# Fitting a helical minibinder to a nitrogen regulatory protein

A leucine on one of the target's helices lies at the heart of this site, where the first two helices of an 87-residue minibinder meet over it. The target is a nitrogen regulatory protein from Alphaproteobacteria. All structures and binding outcomes here are computed predictions, not laboratory measurements.

Target sequence: MNLKNNEKNIKKFNNKIKLSNILNQSNIFLLHNINNKKQLLNKLSSIVENLNNISNKEIFSLLSKKENIENTGIGSGIALPNIKLENIKQSIGIFLKLNKPINYNSIDNEPVDIIFFLISPTNDVPIHLNELAHISRFLTKKKTLQNIRAALDKETIYAIITNEL

Starting binder: ESLLIRFLSMLLRDLMEYIKENPDEDKEELIEEFLDLIATFIEDNGDKNGDDEEIYAAVEAILRGDSDDDEDSPERLIRIIRRRARR

In silico complex, binder last:
């Protein structure tokens, strides 16, 4: 019964995900002028529009709807906003570090300064879930989070991400 | 604890929505693959106080329990997981 899961491990729930396959250094941003969640979601939408010729208004609507249904502030100042898009062929990661944490209405009431935004194709939900799990395991490591918060440039953040496996 | 359950509820909601929107998919296969994923995640991020098995069982019960109910608000899923895990 579980033997079929072994034969399918190359497709759906591959635990060999590397963050460097999801996140390019060019998609890491250190931002100073984000003061609230709405501004954050607008900024994320603008970044996606620049990458994928999809209207920032359409992206903002999807992202806002998803966040209203499910707040993605997972604690420790980390948020994992995520949406699914048609017409993309692979997952896209966008990493933001905010100079000043913002109110995200997280369940632990901690403000958020670390955001990993994940966008996945609509028909790859098992892959999407595996990617979210991998990102979460990486970002919730205490030492990793301290090093990211101390970093002053995106090259350093990228090195931390790629050296953490 | 609270971070683990909140994260699992986020993944669980996405899977439940996917299953509902894609009735042609093999539901049982998706559930079993998801449970394998969260077993690994719980092992890595679980509390040494011994709630890990109850959290896993609570998520499985949610996925296999109802066929057509639309009861998957984040607040509700978190409460259900917490209640089952504390038994």
């Amino acid at each position: 019964m579980n033997l079929k899961n072994n034969e399918k491990n190359i497709k759906k729930f591959n635990n060999k995900i590397k963050l460097s396959n999801i996140l390019n250094q060019s998609n890491i941003f250190l931002l100073h002028n984000i003061n609230n969640k709405k501004q954050l979601l607008n900024k994320l939408s603008s970044i996606v529009e620049n990458l994928n010729n999809i209207s920032n208004k359409e992206i903002f609507s999807l992202l806002s709807k998803k966040e209203n249904i499910e707040n993605t502030g997972i604690g420790s100042g980390i948020a994992l906003p995520n949406i699914k898009l048609e017409n993309i062929k692979q997952s896209i990661g966008i990493f933001l570090k905010l100079n000043k944490p913002i109110n995200y209405n997280s369940i632990d009431n901690e403000p958020v300064d670390i955001i990993f935004f994940l966008i996945s194709p609509t028909n790859d939900v098992p892959i999407h879930l595996n990617e979210l799990a991998h990102i979460s395991r990486f970002l919730t490591k205490k030492k990793t989070l301290q090093n990211i918060r101390a970093a002053l440039d995106k090259e350093t953040i990228y090195a931390i991400i790629t050296n953490e496996l | 604890e609270s971070l683990l359950i909140r994260f699992l509820s986020m993944l669980l909601r996405d899977l439940m929505e996917y299953i509902k929107e894609n009735p042609d998919e093999d539901k049982e296969e998706l559930i079993e693959e998801f449970l394998d994923l969260i077993a690994t995640f719980i092992e890595d991020n679980g509390d040494k106080n011994g709630d890990d098995e109850e959290i896993y069982a609570a998520v499985e019960a949610i996925l296999r329990g109802d066929s057509d109910d639309d009861e998957d608000s984040p607040e509700r899923l978190i409460r259900i997981i917490r209640r089952r895990a504390r038994r």

Edits are always to the binder, and each step is built on and compared with the best design so far.

## Step 1: F7E, F34R, F41R

F7 in helix 1 rests against target L80, L132, A133 and S136. In helix 2, F34 touches target L129, and F41 meets target S136 and R137.

The variant underperforms heavily in silico and is dropped. No reliable binding pose emerges, probably because charged side chains are costly to bury against a largely nonpolar surface.

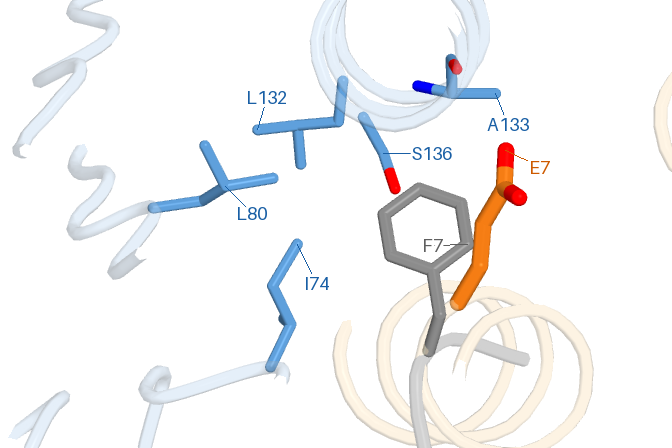
F7E near target L80, L132, A133 and S136, with the old side chain gray, the new one orange and target residues blue. Each close-up shows one of several predicted models, with close polar atoms joined by dashes; the description keeps to bonds found in a majority of the models.

## Step 2: F7L, Y18M

Both edits remove rings from helix 1: F7 covers the patch around target L132, and Y18 leans on target V125.

This pair also underperforms by a wide margin in silico, with no dependable pose, and is discarded. Both replacements are hydrophobic, which suggests that shape matters too.

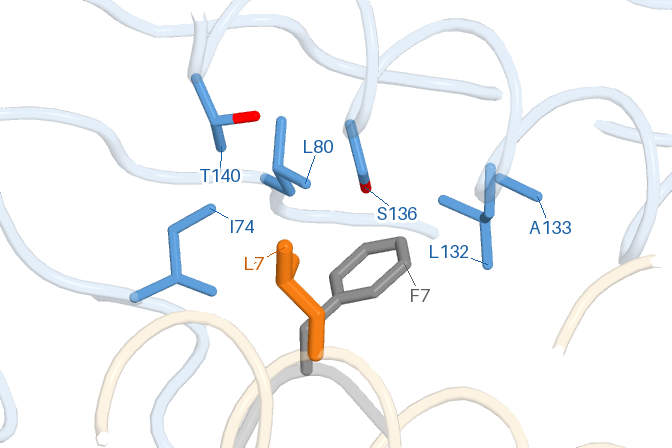
F7L near target I74, L80, L132 and S136.

## Step 3: R6A, Y18R, E25R

Binder R6 hydrogen-bonds to the target's G73 backbone and touches its I107. Y18 contacts target V125, while loop residue E25 grazes target K12.

In silico the result greatly underperforms, so the starting design stays. The binder cannot be placed with confidence. Loss of Y18, shared with step 2, is a possible cause, though neither step isolates it.

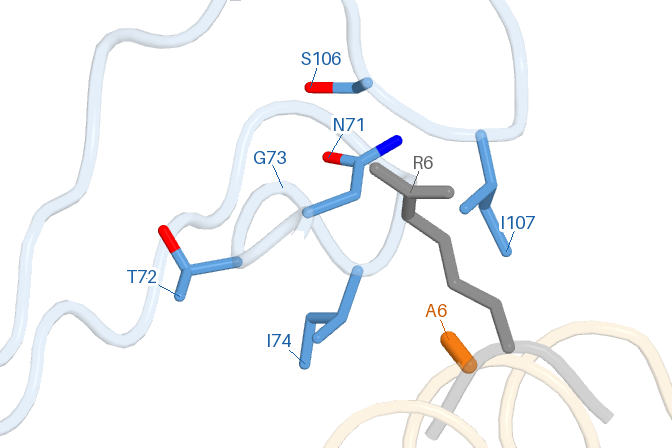
R6A near target G73, I74 and I107.

## Step 4: E33V, N45Y

In helix 2, E33 lies against target F13, and N45 just reaches target R137 and T140.

The design underperforms severely in silico and is set aside. Without a trustworthy pose, the reason is conjecture: valine suits helices poorly, and tyrosine may crowd the interface edge.

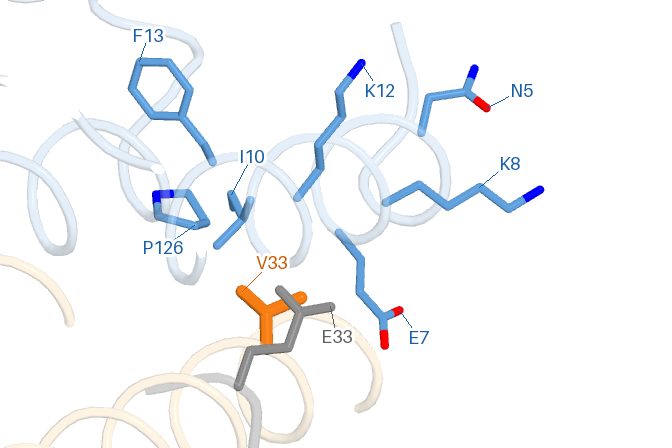
E33V near target K12, F13 and P126.

## Step 5: F7V, L11M

These residues sit a turn apart on helix 1. F7 spans target L80, L132, A133 and S136, and L11 touches target L129 and L132.

Together the edits outperform the start in silico and are carried forward. V7 meets target I74 and S136, while M11 keeps leucine's partners and adds target A133. Binder S9 gains a hydrogen bond to target E70, which binder P74 no longer touches. A compact residue beside a flexible one may let the helix seat better.

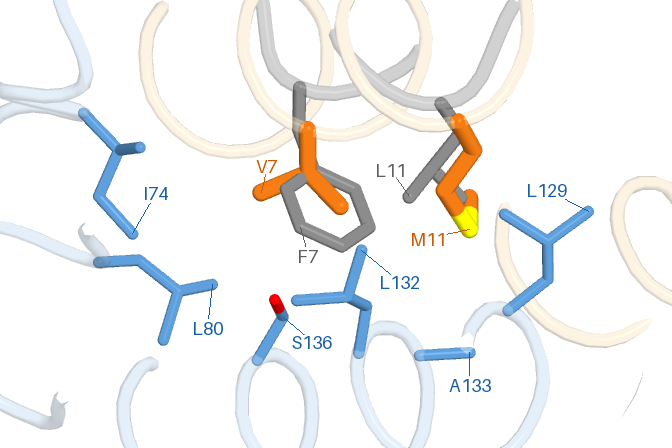
F7V and L11M near target I74, L129, L132, A133 and S136.

## Step 6: V7I, F41V, R87Q

V7 contacts target I74 and S136, and F41 now lies on target A133 and S136. The binder's terminal R87 has no lasting partner.

The trio outperforms the best design so far in silico and replaces it. I7 keeps valine's contacts, and V41 retains only target A133. Binder L3 gains target I78 and binder M10 gains target I74, although the S9 hydrogen bond and a contact between binder F34 and target F13 disappear. Trading bulk between the helices plausibly settles helix 1 against the target loop.

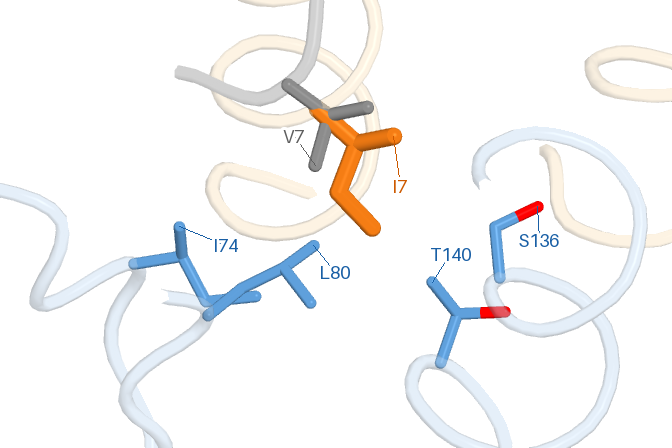
V7I near target I74, L80 and S136.

## Step 7: M11Q, R13K

M11 nestles among target L129, L132 and A133, while R13 forms a salt bridge with target E70.

The edited binder underperforms sharply in silico, lacks a credible pose and is rejected. Glutamine probably brings an unsatisfied polar amide into a hydrophobic patch, and lysine may not reproduce arginine's pairing geometry.

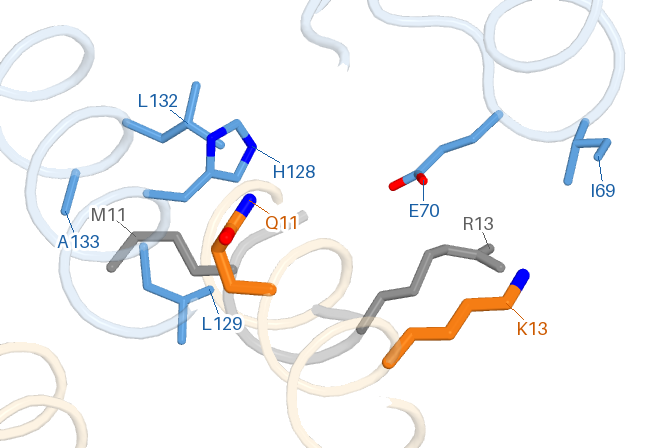
M11Q and R13K near target E70, L129, L132 and A133.

## Step 8: D24G, S67D

Both residues lie in binder loops and have no persistent contact with the target.

Performance in silico is essentially unchanged, and neither edit is kept. Binder F34 regains target F13, but the new residues stay off the interface, which likely explains the tie.

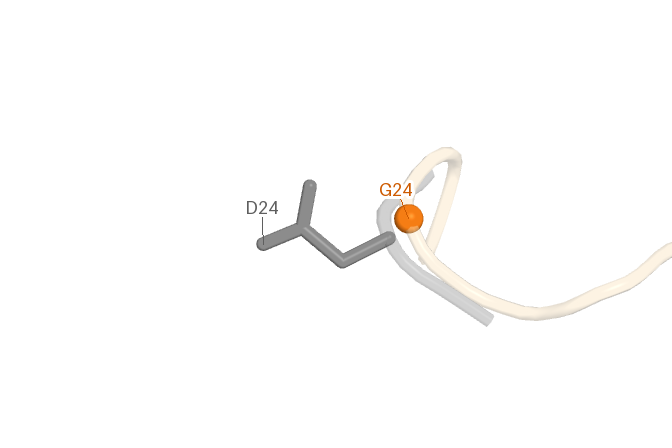
D24G, with no target residue near enough to be drawn.

## Step 9: L3V, L15F, N45A

In helix 1, L3 touches target I74, G75, S76, I78 and T140, and L15 touches target L129. N45 in helix 2 hydrogen-bonds to target T140.

This combination outperforms in silico and becomes the best design so far. V3 gives up only target S76, and F15 bridges target L129 and F13. A45 loses the hydrogen bond, but neighboring D44 gains a backbone hydrogen bond with target K141. The added aromatic packing and alanine's preference for helices may both contribute.

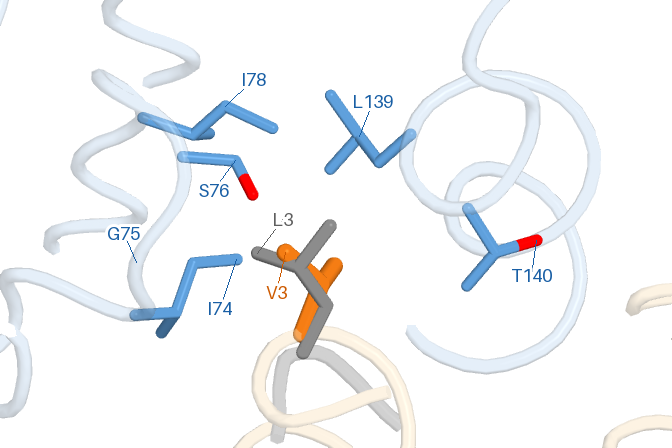
L3V near target I74, G75, I78 and T140.

## Step 10: L4Y, M11Y, D36Q

L4 in helix 1 rests on target T140, and M11 on target L129, L132 and A133. D36 in helix 2 brushes target N14.

The variant markedly underperforms in silico and is abandoned. Yet Y11 keeps the packing and hydrogen-bonds to target S136 and the L132 and A133 backbone, while Q36 bonds to target K11 and N14. Meanwhile, binder positions 3 and 4 lose target T140, M10 loses target L80, and L30 loses target K12. The tyrosines may shift the binder, costing more in packing than the hydrogen bonds repay.

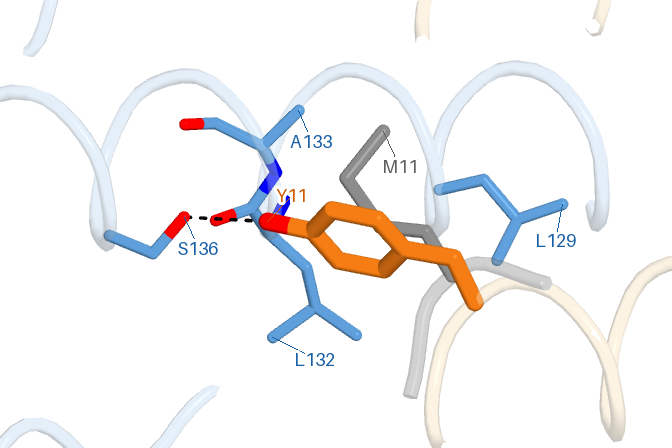
M11Y near target L129, L132, A133 and S136.

## Step 11: L4H, M10W, E25Q

L4 contacts target T140, and M10 in helix 1 fits against target T72, I74 and L80. E25 now forms a salt bridge with target K12.

These edits underperform in silico and are not retained. W10 preserves methionine's contacts and hydrogen-bonds to target E70, but H4 and Q25 scarcely reach the target, and binder D44 loses its bond with target K141. Those losses may outweigh anything tryptophan adds.

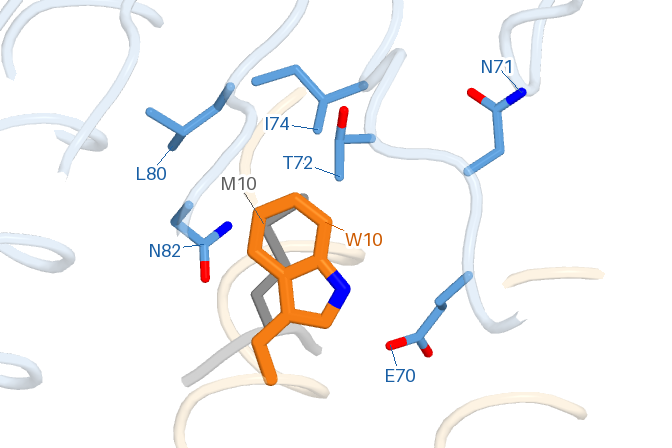
M10W near target E70, T72, I74 and L80.

## Step 12: S9L, D44N, S67D

D44 in helix 2 lies against target R137, forms a salt bridge with it and makes the backbone bond with target K141. Binder S9 and S67 have no stable target partners.

The result is about level in silico, so nothing is adopted. N44 exchanges the salt bridge for a hydrogen bond and keeps the other contacts, suggesting that the charge is dispensable.

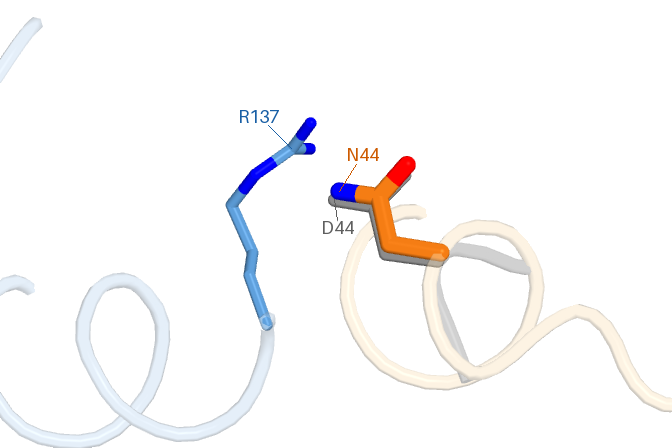
D44N beside target R137.

## Step 13: E1M, D44N, Y56K

D44, the partner of target R137, changes alongside terminal E1 and Y56 in helix 3, neither of which engages the target.

Again the variant roughly matches the best design so far in silico and is not kept. N44 makes the same hydrogen bond, supporting the idea that a neutral polar group suffices.

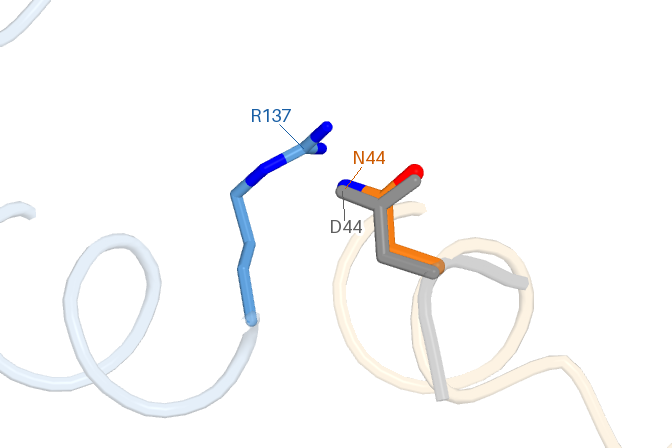
D44N and target R137.

## Step 14: E1M, R6A, R76K

R6 now hydrogen-bonds to the target's N71 backbone and touches its I74 and I107. Binder E1 and R76, the latter in helix 4, make no sustained contact.

In silico this is a draw, and the edits are left behind. A6 holds only target I74, while binder I7 picks up target L80. The arginine appears optional here, which hints that the other edits mattered in step 3, although the background differed.

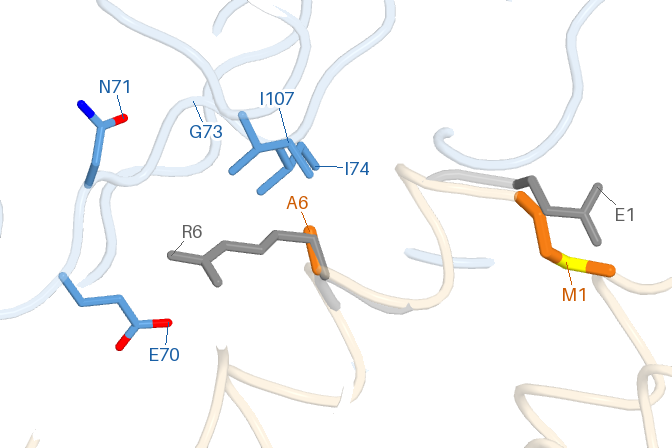
R6A and E1M, with target N71, I74 and I107.

## Step 15: V3I, E33Q, R82K

V3 touches target I74, G75, I78 and T140. E33 lies against target K11 and F13 and hydrogen-bonds to the backbone of target K12 and F13. R82 in helix 4 is off the interface.

No clear difference appears in silico, and the best design so far stands. I3 trades target G75 and I78 for S76. Q33 keeps all of glutamate's contacts, presumably because backbone hydrogen bonds need no charge.

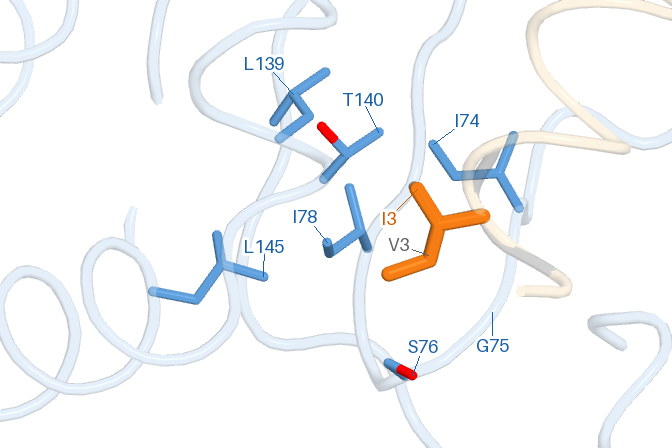
V3I near target I74, S76 and T140.

## What this target wants from a binder

The best design overall comes from step 9 and far outperforms the start in silico. It carries L3V, F7I, L11M, L15F, F41V, N45A and R87Q.

Final binder: ESVLIRILSMMLRDFMEYIKENPDEDKEELIEEFLDLIATVIEDAGDKNGDDEEIYAAVEAILRGDSDDDEDSPERLIRIIRRRARQ

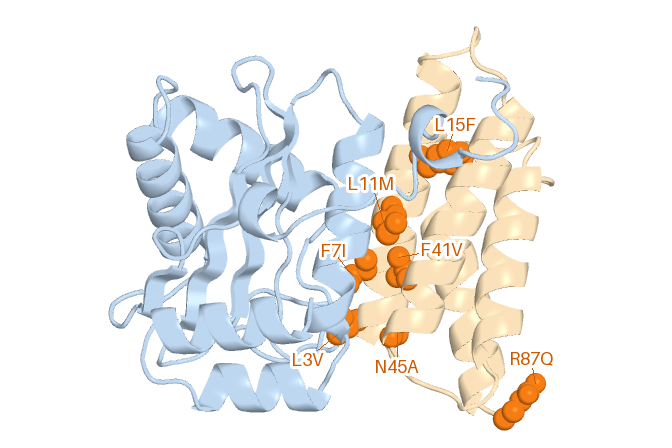
The final complex, with the target pale blue, the binder pale orange and side chains that differ from the start as orange spheres.

The predictions favor a closely fitted hydrophobic face. On helix 1, aliphatic residues at positions 3, 7 and 10 cover the loop around target I74, and L4 meets target T140. Binder M11, F15, F34 and L37 surround target L129, while the rings of binder F15 and Y18 reach target F13. The favored combination has a beta-branched residue at 7, flexible methionine at 11, and small residues at 41 and 45.

At the rim, binder R13, D14 and E25 form modelled salt bridges with target E70, K84 and K12, respectively. Binder positions 33 and 44 accept either an acid or its amide, and position 6 tolerates alanine in the final background.

The predictions disfavor designs that put charges at binder positions 7, 34 and 41, glutamine or tyrosine at 11, or polar rings at 4. They also disfavor those that remove Y18 or pair V33 with Y45. Each of these edits comes with others, so individual blame remains an inference.